# Shaping a minibinder against a flavodoxin-like protein

Our target was a flavodoxin-like domain-containing protein from Geodermatophilaceae.

Target sequence: MSRPRVLVTYASRHGSTRELAEALARELVESPTGRRADLFAAALPAESHPDPAAWDAVVLGSAVYAGRWLPPARDLATRCAGTLRRRPVWLFSSGPIGDPPYPPDEPEDAASLTALLAPRGHRVLPGRLDRSLLGFAERAVVTAMRAPVGDFRDWDGLREWAGEIATALAETPVTAPPGPSSGS

Starting binder: LTVPMSYAEAKDLLDYLAYWYGFRYVIYDERGREISRYDPDRRRYRDRPRVDAYIRGGRVTFRNVPPN

The predicted pose of the binder on its target:
Amino acid sequence: MSRPRVLVTYASRHGSTRELAEALARELVESPTGRRADLFAAALPAESHPDPAAWDAVVLGSAVYAGRWLPPARDLATRCAGTLRRRPVWLFSSGPIGDPPYPPDEPEDAASLTALLAPRGHRVLPGRLDRSLLGFAERAVVTAMRAPVGDFRDWDGLREWAGEIATALAETPVTAPPGPSSGS
Amino acid sequence: LTVPMSYAEAKDLLDYLAYWYGFRYVIYDERGREISRYDPDRRRYRDRPRVDAYIRGGRVTFRNVPPN
């Protein structure tokens, strides 16, 4: 009968991944299933050392630099693996993402994190590469590359994923006692 | 292409872009020694461009920047 509490924790360097995590927490709460379950969610940076034991489920994600998650997210996964493994976990990875070539493969960390945490899923989320992230010199390099500049985040896809997570939590196996309340 | 940029800034930018945009890179110090590289599974990336970045004082020279 207690409201589900979902931690969305993340590592971000330039803010795009933080904004995705914050939006995911909002979409979890605002999803039809989340409203029905009175779901609570919060987005907290991994470097603030959130305690997974205080939460019923965890979404853990990171921006990907050179094919790897950022250290705060990797460190949290390693230090808290036992706790994370004993509850529902979802993973996400994000980057600037432009139009092709967008790599379809998971980051190099994905296999080890899957083995360590036994997550229910891993989603690659589009990100952004826009002038708010880039100083003058960086913009010159990006222009020379003819890299697409913009915000490529798929907010509808994020909302859909939040709904899937909330639904999966509502379908959690019956390890909680049904209503026999000896002691109520 | 030569721009005012530190090693740390160049590495951060290249690390942010390389995996997602499908290129490899090598960063060289002022003496021409390799100090950083991103060159994943060569079979998957062997036909992808390699960006070379040369650190000189407070500037970086980028070569072979796609689209070349």

Every structure and binding outcome here was predicted by computation, not measured.

## The first helix and the segment before it

We began with Y16F, in the binder's first helix. Y16 lay against target Y65, G95, P96, L129 and L133 and hydrogen-bonded to the R128 backbone. Once the change was made, the predicted interaction was about as strong as before. Phenylalanine lost the bond but still touched target Y65, P96 and L129, suggesting that the hydroxyl contributed little. The starting design remained the running best.

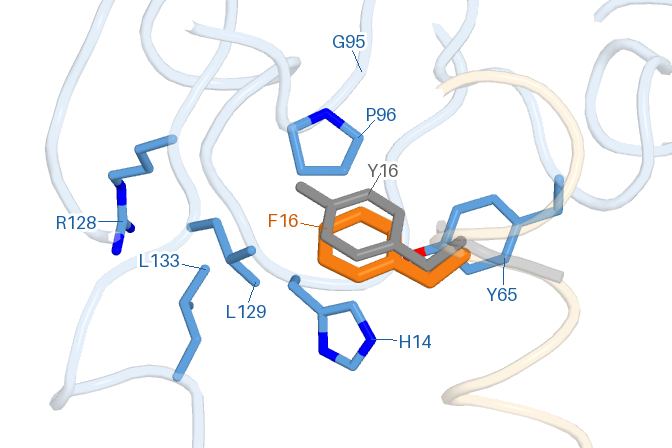
Y16F, with the old side chain gray, the new one orange, and target residues including Y65, P96 and L129 blue. Dashes in these pictures mark polar contacts in a single prediction; the text counts only contacts that most of the models share.

The next trial paired Y16R, at that same tyrosine, with L17Y, replacing a leucine that touched target L129 and M145. The model reported impaired binding. R16 met only target H14 and Y65, while Y17 reached L129, V142, A147 and the P148 backbone. Either lost aromatic packing or added bulk could have been responsible.

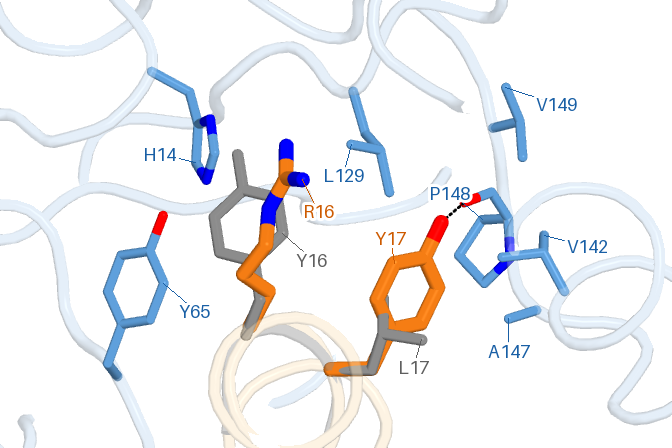
Y16R and L17Y near target H14, Y65, L129 and V142.

Then came P4M and M5N, where the binder's first strand became a loop. P4 only grazed target A137, while M5 rested on A137 and E138. In the modelled complex, this variant bound far less favorably than the running best. Neither new residue held a steady contact, the binder shifted, and its L1 and V3 left target V141 and A137. A hydrophobic anchor had apparently come loose.

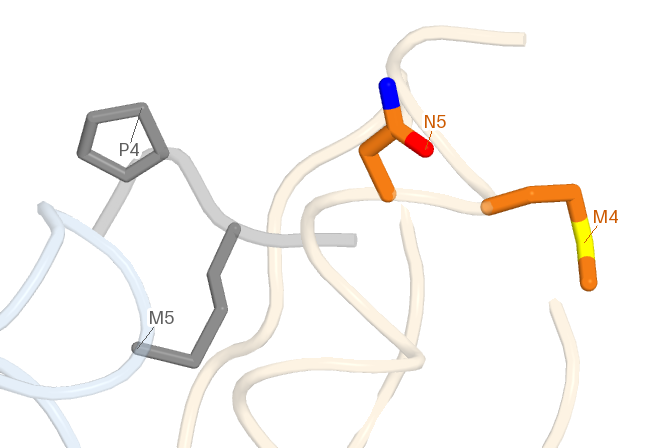
P4M and M5N, with the old binder overlaid on the new pose and no target residue close enough to draw.

We next saw L17Y alone, replacing the helix leucine beside target L129 and M145. Binding-wise, the variant was predicted to be impaired. Tyrosine touched target P96, L129 and V142 but not M145, and binder L1 and M5 each lost a contact. The larger ring probably disturbed the surrounding fit.

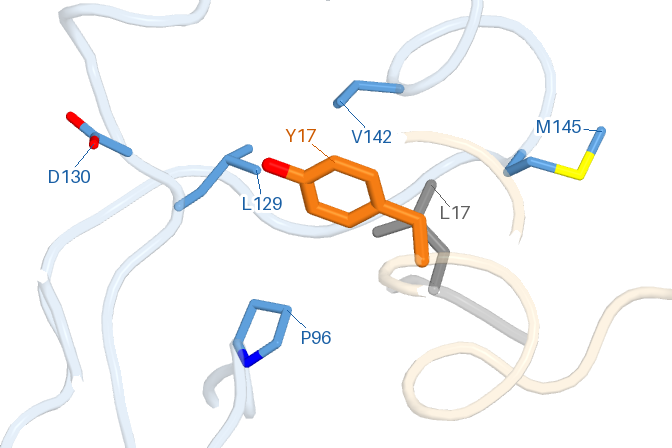
L17Y among target P96, L129, V142 and M145.

Farther along the helix came Y19H. Y19 touched target V64, G67, P103 and P107 and hydrogen-bonded to the backbones of D105 and E106. Predicted affinity increased, and this variant became the running best. Histidine kept target V64, G67 and the D105 bond, while binder Y16 switched its backbone bond from target R128 to G95, and binder Y21 gained one to M145. Perhaps a shorter ring let the helix settle more comfortably.

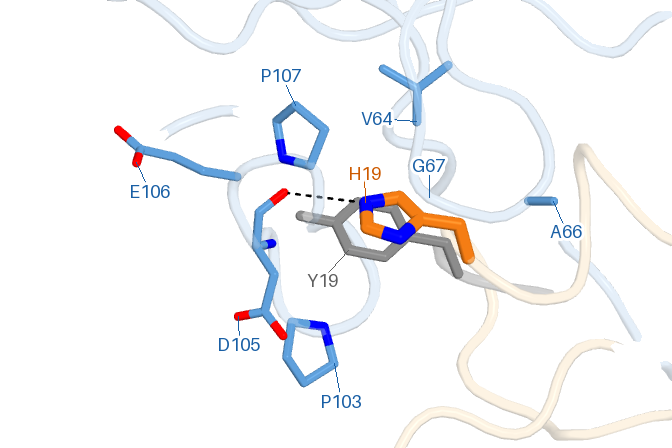
Y19H beside target V64, G67, D105 and P107.

With H19 carried forward, L13A shortened a helix leucine that lay against target E138 and V141. Carrying this change, the binder was predicted to bind far more weakly. Alanine touched target A137 and E138 but missed V141, and the pose shifted, rearranging the first strand's contacts. Leucine's nonpolar bulk seemed to keep this region in register.

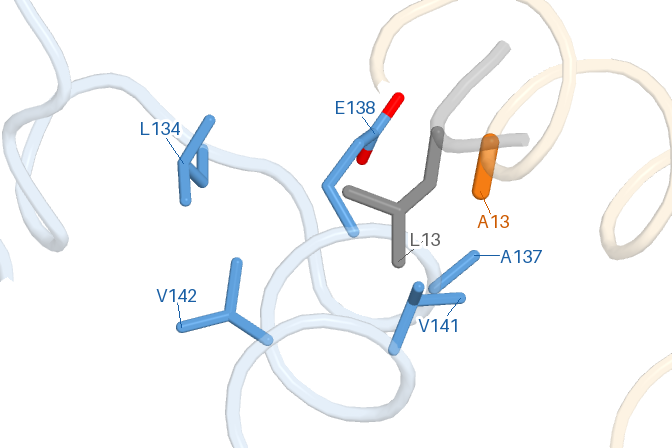
L13A facing target A137, E138 and V141.

W20R replaced a helix tryptophan nestled among target V64, S94, G95, P96 and V124, with a hydrogen bond to the V64 backbone. Once this change was made, the computed interaction was severely undermined. Arginine still bonded to target V64, touched G95 and I97, and made a backbone bond with I97, but the remaining packing disappeared. A flexible, charged chain was probably a poor substitute for a broad ring in this largely nonpolar pocket.

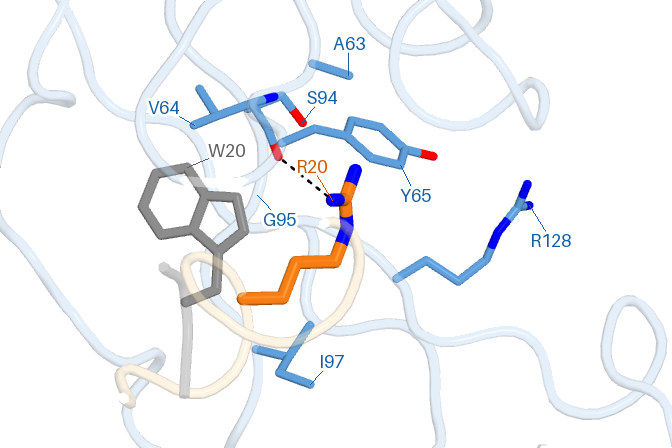
W20R among target V64, S94, G95 and I97.

## The loops along the target's helix

Near the binder's C-terminus, V65I enlarged a loop valine touching target A144 and M145. The model returned essentially unaltered binding, so valine stayed. Isoleucine met the same partners, suggesting room for an extra methyl group but little use for it.

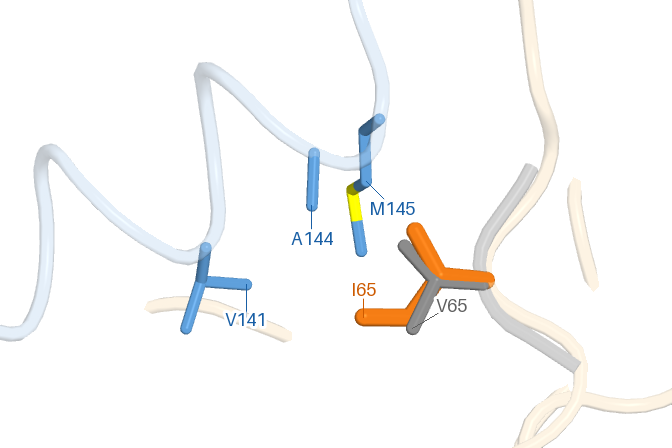
V65I beside target V141, A144 and M145.

Back near the N-terminus, M5N alone replaced the methionine resting on target A137 and E138. In the simulated complex, the variant bound far less favorably than the running best. Asparagine found no lasting partner, and binder L1 and V3 again lost their contacts. So this damage did not require P4M; a short, polar side chain apparently could not secure the segment.

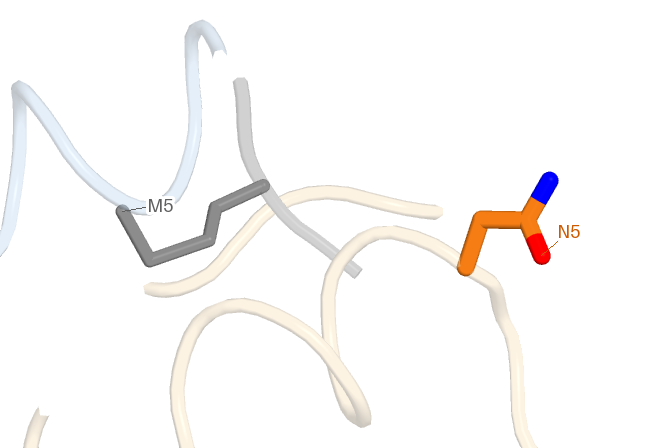
M5N, with the old binder superimposed on the new pose and no target residue near enough to show.

## The first helix's aspartates and the fifth strand

D15V changed a helix aspartate that touched target Y65 and A66 and made a backbone-to-backbone hydrogen bond with A66. In terms of predicted binding, the variant was greatly impaired. Yet valine kept all those contacts, so they did not explain the result. Elsewhere, binder D12 lost its bond to target H14, and binder Y16 left G95, hinting at an indirect effect along the helix.

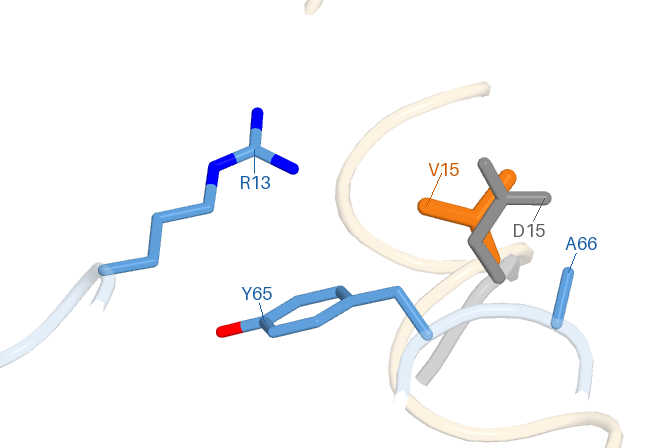
D15V near target R13, Y65 and A66.

The following trial combined D12A in the helix with F62Q in the fifth strand. D12 formed a salt bridge with target R13 and a hydrogen bond with H14, while F62 leaned on V141. Computed affinity decreased sharply relative to the running best. Alanine merely brushed target R13 and Y65, and glutamine made no stable contact. A charge pair and a hydrophobic contact vanished together, so we could not divide the blame.

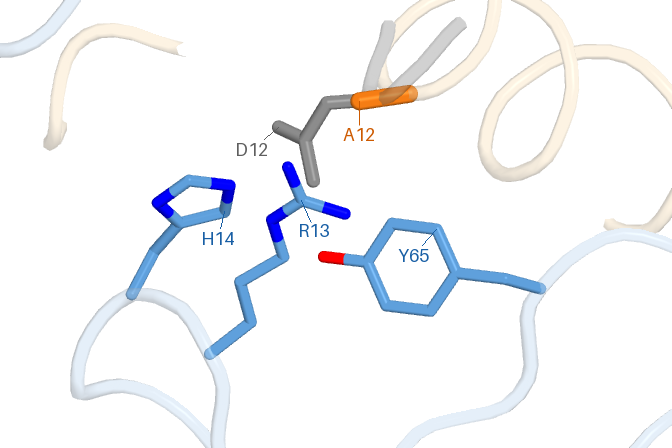
D12A near target R13, H14 and Y65.

## Around the target's helix and neighboring loops

P66N replaced a proline in the binder's C-terminal loop that rested on target M145. Carrying it, the binder showed improved predicted binding and became the running best, now with H19 and N66. Asparagine exchanged that packing for a hydrogen bond to target R146. A polar group, or a less constrained backbone, may have suited this edge, even though binder R42 lost a salt bridge to target D105.

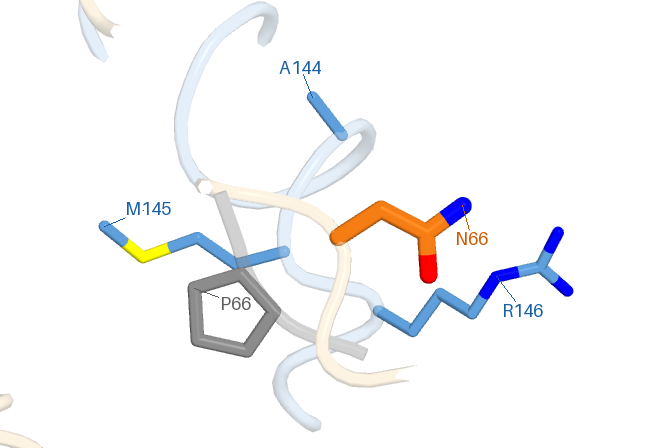
P66N beside target A144, M145 and R146.

Next, H19F and Y21I came together in the binder's helix. H19 now touched target V64 and G67. Y21 contacted target Y102 and the stretch from M145 to P148, hydrogen-bonding to the M145 and R146 backbones. Once both changes were made, the modelled interaction was strengthened, and both joined the running best.

F19 added packing against target D105 and P107, whereas I21 touched only I97. Binder loop residues also engaged: R42 regained its salt bridge to target D105, Y45 hydrogen-bonded to D105, and R48 bonded to the M145 backbone. Fuller ring packing or more room for that loop might have explained the gain, but neither change was tested alone.

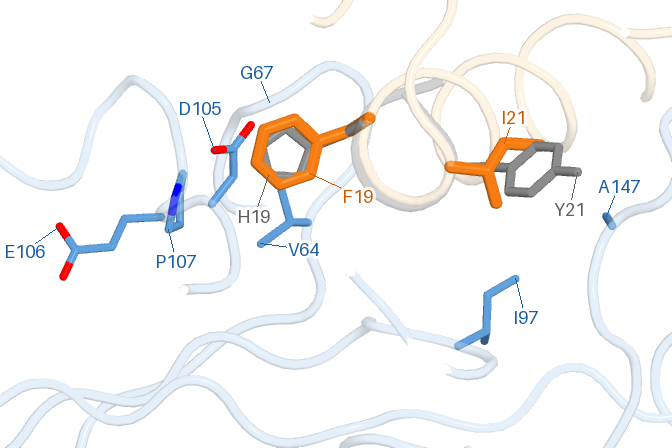
H19F and Y21I with target V64, G67, I97, D105 and P107.

On that background, M5K put a positive charge where the binder's loop methionine met target A137 and E138. The model's verdict was severely impaired binding. Lysine formed no steady contact, even with the acidic target E138, and binder L1 and V3 lost their grip again. As with asparagine, the likely problem was the loss of methionine's nonpolar packing.

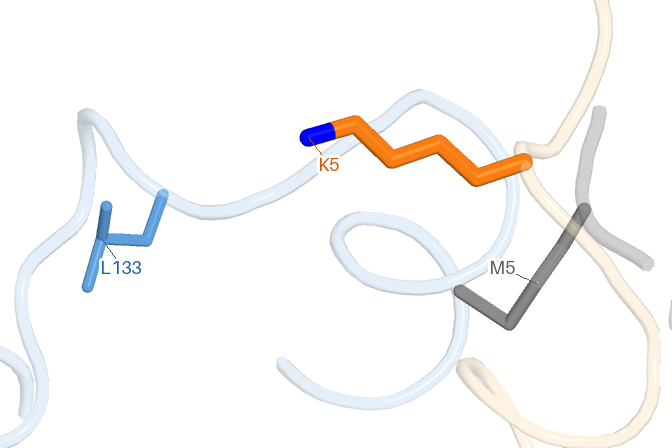
M5K near target L133, with the old binder overlaid on the new pose.

In the binder's fourth strand, V51M lengthened a valine touching target M145. In the computed complex, the variant bound less favorably than the running best and was set aside. Methionine still met target M145, while binder L17 and I21 gained contacts with M145 and A147, respectively. The contacts left the decline unexplained, though branched valine may simply have suited the strand better.

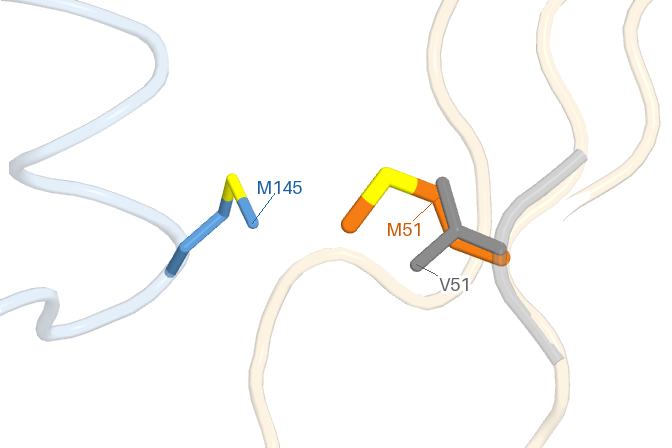
V51M against target M145.

## The whole interface

The overall best design carried F19, I21 and N66 in place of the original Y19, Y21 and P66, and was predicted to bind far better than the start.

Final binder: LTVPMSYAEAKDLLDYLAFWIGFRYVIYDERGREISRYDPDRRRYRDRPRVDAYIRGGRVTFRNVNPN

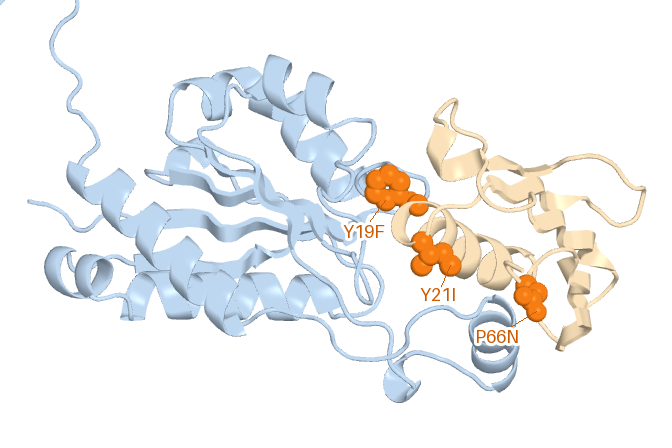
The final complex, with the target pale blue, the binder pale orange, and side chains differing from the start as orange spheres.

So what did this target want? The predictions favored substantial hydrophobic side chains on the binder: M5 and L13 against the target helix around A137, E138 and V141, and W20 in the pocket by target V64 and P96. Polar or charged replacements at 5, alanine at 13 and arginine at 20 were all very costly.

Along the binder's helix, the predictions accepted tyrosine or phenylalanine at 16 and preferred histidine to tyrosine at 19, with F19 plus I21 better still. They favored keeping D15 beside target Y65 and A66. They also favored keeping D12 by target R13 and F62 on V141, although those two were changed only together. At the edge, they preferred a polar N66 within reach of target R146.

Extra bulk earned no predicted reward at binder position 65 and was best avoided at 17 and 51, where leucine and valine fared better than their larger replacements.